The target was a bacterial mobilisation domain-containing protein from Cytophagales.

Target sequence: MSRPQKSGDEKRTVTVRVRFTPAEKKQLWETAAEAGRSPSDFIRAASLGCKPLRPKPTPEREALIRLQAELGKVGSNVNQIAHALNTCLLNGDPVSVPEEAISRAMSNVEILTHAIQLELRHGH

Starting minibinder sequence: MREKIKEILEKKDSTLEELAQALQFLFQALKAKIGNLESLEEVIEIAKDMKIVFKKMFKKIKKEKKKKKK

Computed backbone of the complex, before any changes:
């Protein structure tokens, strides 16, 4: 596959019009500011990585989405711990893991467990 | 394998490397089960094992910290 030719396609030359209610606009601006981004940068970052929208999820599908989000945090924590250990081995340092990395991992596992217990209590 | 992880959890002197390997194995098991709401009890049991691993890691690191202060 040949390398794409550099062209004006890398410039942002296209505008898309989107209408918001005043309340939606306020929330969007506040959310972008919390992320430390301009509204344009925030919209691009949030939308371009987004999968196509589906019909409103069922309660079961919403539960799976929430649990998978918490699972992702746990996975990140496990990778951070493994990375810290591998770094020690590569540097010839004493094998150790930062206490904060373990505390974050424990906290996220507790959050995941709590979310699962809520689902079991609701029955659906 | 689950038996290998059980040995690491039952061992009093598991190394940080063994505990990290157990964590990665337990996370893969968790990931495989969480996609099915009917398997949520199994996910809780796996999470309990992960908490045991975290507590063992924490204890080992705190023990090493105390030795350095003395």
């Amino acid at each position: 596959m040949s390398r794409p030719q550099k062209s004006g396609d890398e410039k942002r030359t296209v505008t898309v019009r989107v209408r918001f209610t005043p309340a939606e606009k306020k929330q969007l601006w506040e959310t972008a500011a919390e992320a430390g981004r301009s509204p344009s940068d925030f919209i691009r970052a949030a939308s371009l990585g987004c999968k196509p929208l589906r019909p409103k999820p069922t309660p079961e599908r919403e539960a799976l989405i929430r649990l998978q989000a918490e699972l992702g945090k746990v996975g990140s924590n496990v990778n951070q711990i493994a990375h810290a250990l591998n770094t020690c081995l590569l540097n010839g340092d004493p094998v150790s893991v930062p206490e904060e990395a373990i505390s974050r991992a424990m906290s996220n596992v507790e959050i995941l467990t709590h979310a699962i217990q809520l689902e079991l209590r609701h029955g659906h | 394998m689950r038996e290998k992880i059980k040995e690491i959890l039952e061992k009093k002197d598991s190394t940080l490397e063994e505990l990290a390997q157990a964590l990665q194995f337990l996370f893969q098991a968790l990931k495989a089960k969480i996609g099915n709401l009917e398997s949520l009890e199994e996910v809780i049991e796996i999470a309990k094992d992960m908490k045991i691993v975290f507590k063992k890691m924490f204890k080992k690191i705190k023990k090493e910290k105390k030795k350095k202060k003395k």

Every structure and binding outcome here was computed, and none was measured in an experiment.

## Variant 1: L40S

One would expect the L40S variant to bind the target more weakly than the starting design. L40, near the beginning of the binder's third helix, had rested against the target's L67, I116 and L120. With serine there, the binder could not be placed reliably on the target. A small hydroxyl-bearing side chain was probably a poor cover for such a greasy patch. The starting sequence remained the working design.

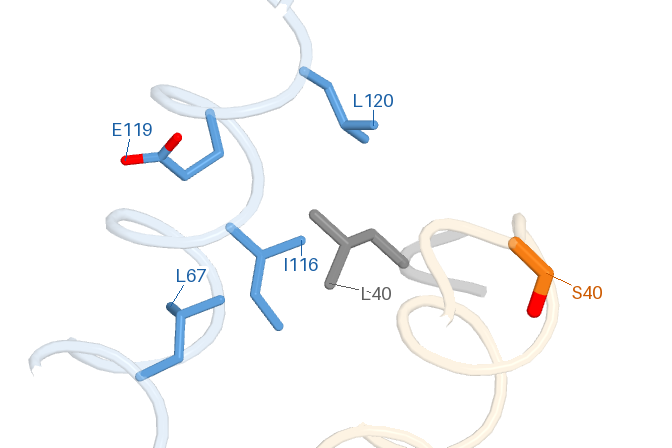
L40S laid onto the earlier pose, with the old side chain in gray, the new one in orange, and target residues L67, I116, E119 and L120 in blue. Only one of the repeated predictions is pictured each time, with dashes for its possible hydrogen bonds; the text goes by what most predictions agree on, which may be fewer bonds.

## Variant 2: L40K

All told, the L40K variant was predicted to bind more weakly. Lysine offered a longer carbon chain than serine, but it brought a charge to the position where leucine had met the target's L67, I116 and L120. No dependable arrangement of the complex emerged, so the cost of burying that charge was only a likely explanation. Leucine stayed.

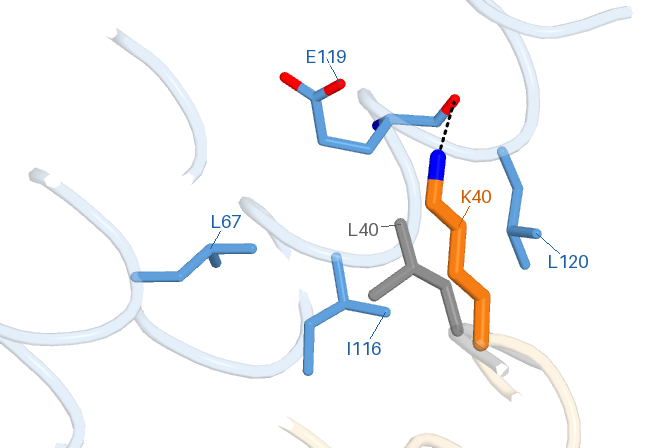
L40K beside target residues L67, I116, E119 and L120.

## Variant 3: E17I, N36K, F54N and F58W

For predicted binding, the combination of E17I, N36K, F54N and F58W was harmful. In the working design, E17 in the second helix touched the target's L89, and N36 in the following loop grazed the target's L64. In the third helix, F54 lay against target residues I102, A105, M106 and V109, and F58 against E99 and I102.

The variant's own contacts were too uncertain to read. Putting polar asparagine into the hydrophobic site of F54 was a plausible cause, but the substitutions came together and none could be singled out. All were discarded.

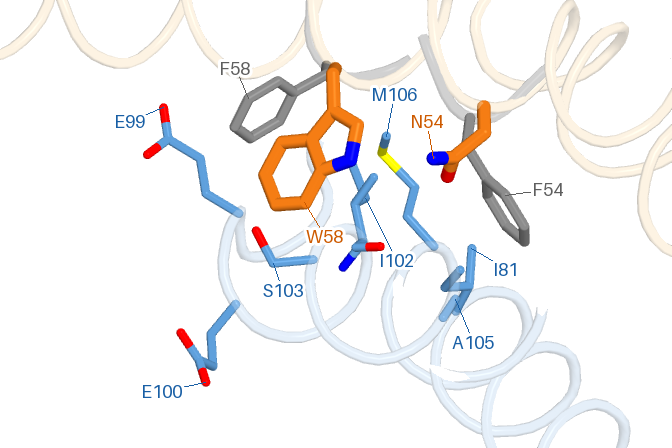
F54N and F58W laid onto the earlier pose, near target residues I81, E99, I102, A105 and M106.

## Variant 4: F54W

The modeled complex between the target and the F54W variant was less tight than that of the working design. Tryptophan preserved the aromatic character of the position, yet the binder found no convincing seat. Its larger ring system may have been too much for the space beside the target's I102, A105, M106 and V109. Phenylalanine was retained.

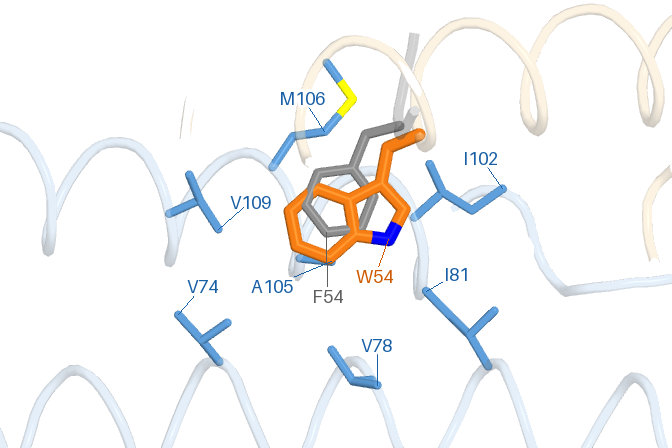
F54W among target residues V74, V78, I81, I102, A105, M106 and V109.

## Variant 5: Q24I, L37H, V43I and I61S

With Q24I, L37H, V43I and I61S together, one would expect weaker binding than with the working design. The binder's Q24 had only brushed the target's V78 and A82, while its loop residue L37 leaned on E60, A63 and L64. In the third helix, V43 met the target's I116, and I61 met its V97, E99 and I102.

L37H and I61S both traded hydrophobic contact residues for more polar ones, and V43I added bulk. Any of these might have hurt, and there was no trustworthy structure to help distinguish them. The set was not kept.

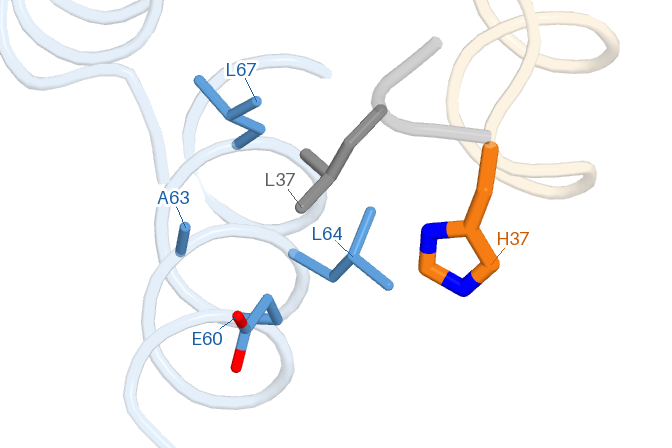
L37H laid onto the earlier pose, beside target residues E60, A63, L64 and L67.

## Variant 6: F54R

The F54R variant was predicted, all told, to bind far more weakly, and it was dropped. Arginine put a strongly hydrated, charged group where phenylalanine had covered the target's I102, A105, M106 and V109. The binder's placement became uncertain, but the result suggested that this nonpolar surface tolerated a charge even less than an oversized ring.

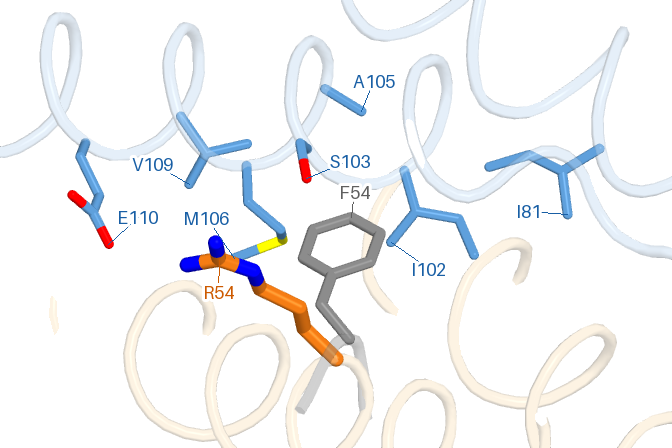
F54R with target residues I81, I102, A105, M106, V109 and E110.

## Variant 7: L30M, L37A, K51G and F54W

Taken together, L30M, L37A, K51G and F54W were detrimental to computed binding. The binder's L30 had touched the target's L71 and L112, and L37 the patch around the target's L64. K51 had lain along the target's V109 and formed a salt bridge with its E110.

What replaced these contacts could not be established. F54W had already been unfavorable alone, while glycine removed the salt-bridging side chain and may have loosened the third helix. The separate contributions were unknown, and the working design stood.

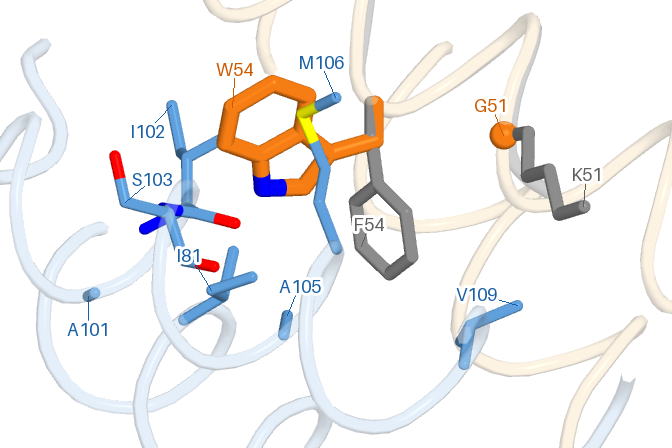
F54W and K51G laid onto the earlier pose, near target residues I81, I102, A105, M106 and V109.

## Variant 8: L40N

The complex with the L40N variant was predicted to be much less tight than that of the working design. Asparagine is close to leucine in size, but its amide needs hydrogen-bond partners that the side chains of the target's L67, I116 and L120 could not supply. As with serine and lysine, no reliable binding geometry emerged. Together these results pointed to a need for hydrophobicity at position 40, although they did not explain why asparagine fared worst. Leucine again stayed.

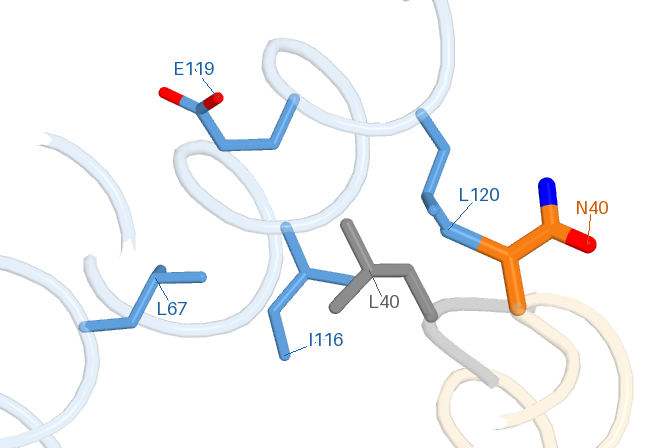
L40N beside target residues L67, I116, E119 and L120.

## Variant 9: I34N

One would expect the I34N variant to hold the target more weakly than the working design did. I34, toward the end of the binder's second helix, had nestled among the target's L67, L71 and L112. The new complex was poorly defined, but an amide presumably could not replace a branched hydrocarbon among these leucines. The substitution was left behind.

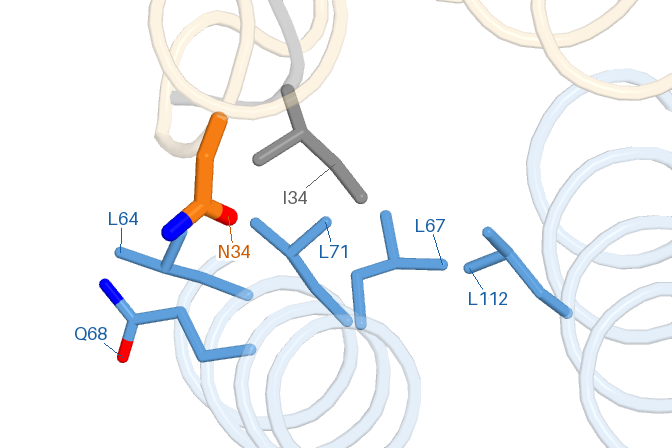
I34N among target residues L64, L67, Q68, L71 and L112.

## Variant 10: V43A

All told, the V43A variant was predicted to bind far more strongly. Valine in the third helix had pressed on the target's I116, whereas alanine scarcely reached it. Meanwhile, the binder's I34 gained contact with that same I116, its E17 reached the target's V95, and its I61 lost contact with the target's E99.

Trimming the side chain may have let the surrounding residues settle better against the target. Alanine also favors a helix more than beta-branched valine does. The contacts alone did not account for so large a gain. V43A entered the working design.

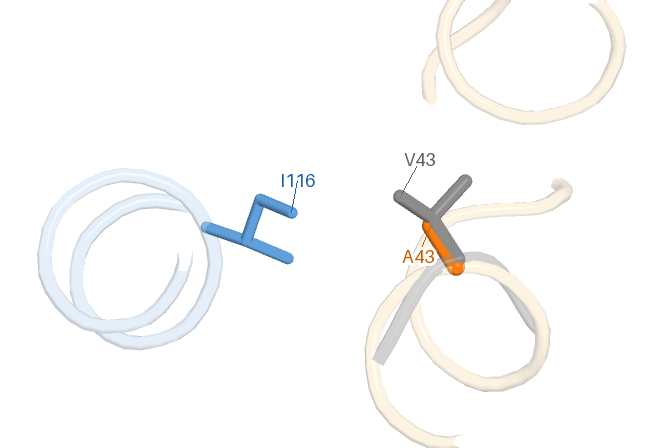
V43A next to target residue I116.

## Variant 11: F54L

For predicted binding to the target, F54L was beneficial. In the working design, F54 now touched the target's I81, I102, A105, M106 and V109, and leucine kept only A105 and M106. Nearby, the binder's M50 gained the target's V109 and its F58 gained M106, while its L23 and L30 lost the target's I81 and L112, respectively.

Considered alongside tryptophan and arginine, which were tried before V43A, leucine suggested that this site suited a compact hydrophobic residue that left room for its neighbors. F54L was carried forward.

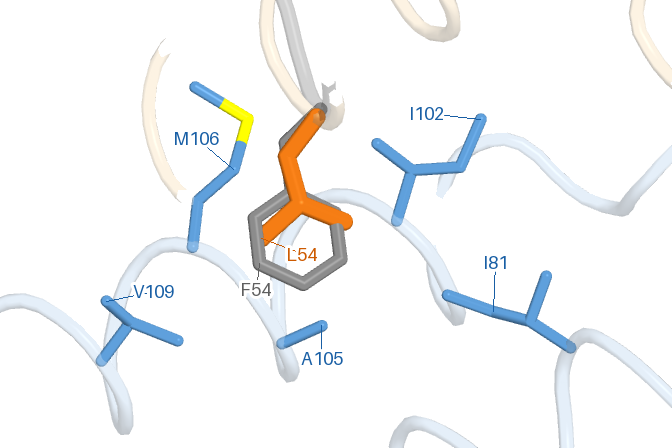
F54L with target residues I81, I102, A105, M106 and V109.

## Variant 12: I44L

The modeled complex with the I44L variant was about as tight as that of the working design. I44, in the third helix, had touched the target's T113, I116, Q117 and L120, and leucine retained all but T113. The binder's K62 gained a salt bridge to the target's E99, while its L40 lost the target's I116. The two isomers seemed to serve similarly here, and the working design kept isoleucine.

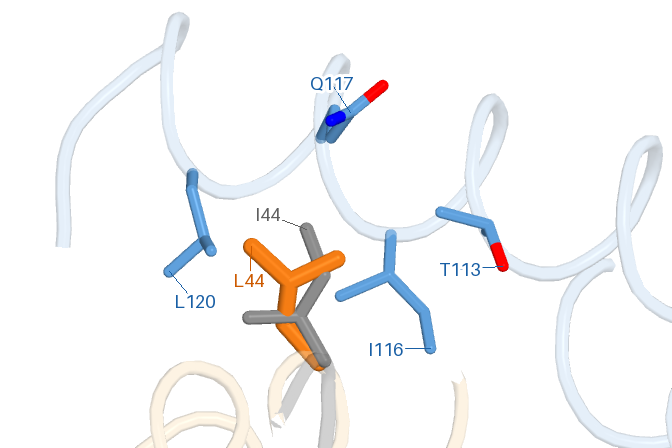
I44L beside target residues T113, I116, Q117 and L120.

## Variant 13: Q24I, A47S, K51L and V53A

One would expect the variant carrying Q24I, A47S, K51L and V53A to bind more tightly than the working design. I24 settled on the target's A82, which glutamine had only skimmed. S47 formed a hydrogen bond to the target's T113, which alanine had hardly reached. L51 gave up lysine's salt bridge with the target's E110 but lay against M106, V109 and E110. Position 53 made no lasting target contact before or after.

Elsewhere, the binder's L16 and L23 picked up the target's S96 and I81, respectively, and its K62 formed a salt bridge with E99. Added nonpolar packing and a well-placed hydroxyl plausibly outweighed the lost charge pair, though no single substitution could take the credit. All four joined the working design.

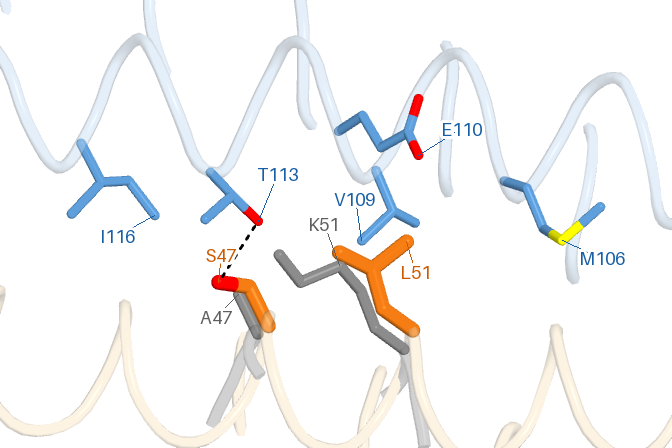
K51L and A47S with target residues M106, V109, E110, T113 and I116.

## Variant 14: E17W, N36W, I44L and S47H

Overall, the variant with E17W, N36W, I44L and S47H was computed to bind far more weakly. W17 extended its position's reach from the target's L85 to L89 and V95 as well, W36 found no stable partner, and L44 kept isoleucine's contacts. H47 lost the hydrogen bond to the target's T113 and instead met V109, L112 and I116.

Contacts also shifted along the binder's second helix: I34 exchanged the target's L112 for Q68, and L23 and K31 lost the target's I81 and L71. Since I44L alone had been neutral, crowding by histidine was a reasonable suspicion, though this variant did not isolate it. None of the substitutions was adopted.

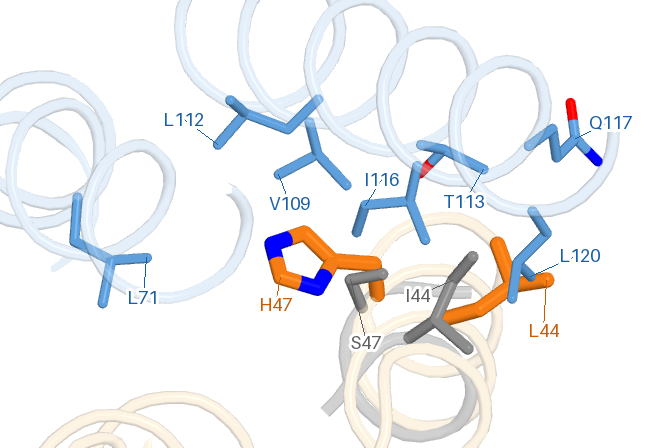
I44L and S47H, with the old binder laid onto the new pose, near target residues V109, L112, T113, I116, Q117 and L120.

## Variant 15: A20N, N36E, L37G and F58L

For modeled binding, A20N, N36E, L37G and F58L were jointly harmful. N20, in the second helix, made firmer contact than alanine had, resting on the target's A82 and L85. However, neither E36 nor G37 held on to the target, so the loop lost its grip on the target's E60 and L64. L58 kept the target's E99 and I102 but no longer reached M106.

The binder's A43, L54 and K55 gained contacts, while its L16, L23 and I24 lost some. Stripping the loop of its leucine and shrinking F58 could each have contributed. The working design was unchanged.

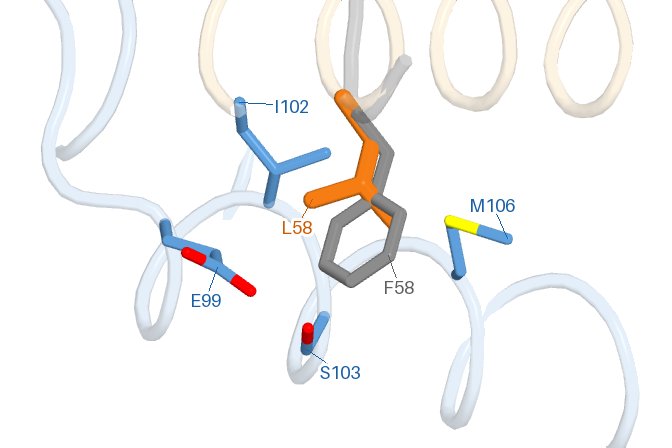
F58L beside target residues E99, I102, S103 and M106.

## Variant 16: S47F

The complex with the S47F variant was predicted to be far less tight than that of the working design. Phenylalanine touched the target's V109, L112, T113 and I116, but it could not make serine's hydrogen bond to T113. The binder's L16, L23 and I44 also lost the target's S96, I81 and T113, respectively. The ring probably acted as a wedge, adding local contact while disturbing the wider fit, a reading that also suited the histidine variant. Serine stayed.

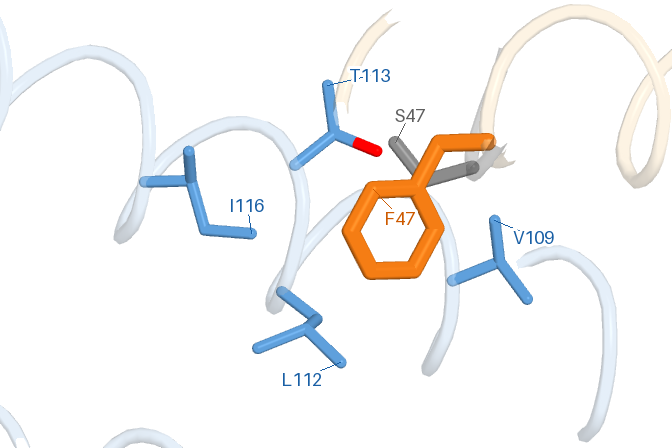
S47F among target residues V109, L112, T113 and I116.

## The final design and what the target favored

The best design overall was variant 13, which differed from the start by Q24I, V43A, A47S, K51L, V53A and F54L. It was predicted to bind far more strongly than the starting design, and its interface was modeled with confidence.

Final sequence: MREKIKEILEKKDSTLEELAQALIFLFQALKAKIGNLESLEEAIEISKDMLIALKKMFKKIKKEKKKKKK

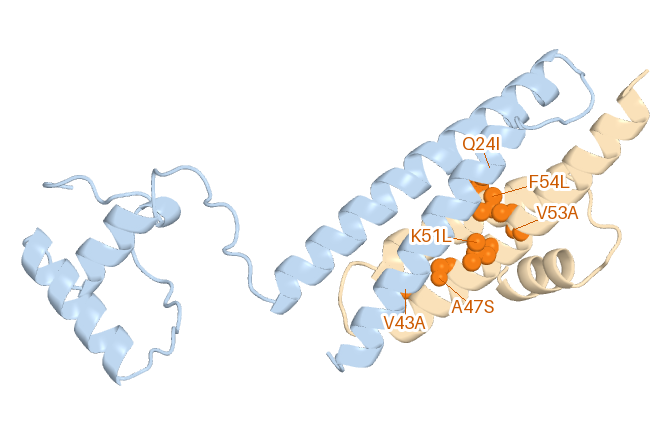
The whole final complex, with the target in pale blue, the binder in pale orange, and the side chains that differ from the start as orange spheres.

The predictions favored a largely hydrophobic face built from two binder helices. On the second helix, L23, F27, L30 and I34 covered a target surface that included L67, L71, V74, V78 and I81. On the third, L40 and I44 covered the target's I116 and L120, while M50, L51, L54, M57 and F58 lined the stretch from its I102 to V109. The binder's L37 tied the loop to the target's L64, and its K62 and K65 paired with the target's E99, although none of these three was tested alone.

By position, the models favored leucine at 40, isoleucine at 34, either of them at 44, and leucine over an aromatic ring at 54. They preferred small residues at 43 and 47: alanine opposite the target's I116 and, as part of a combined change, serine within hydrogen-bonding reach of its T113. They disfavored polar or charged residues at 34, 40 and 54, and bulky rings at 47, even when those rings touched more of the target.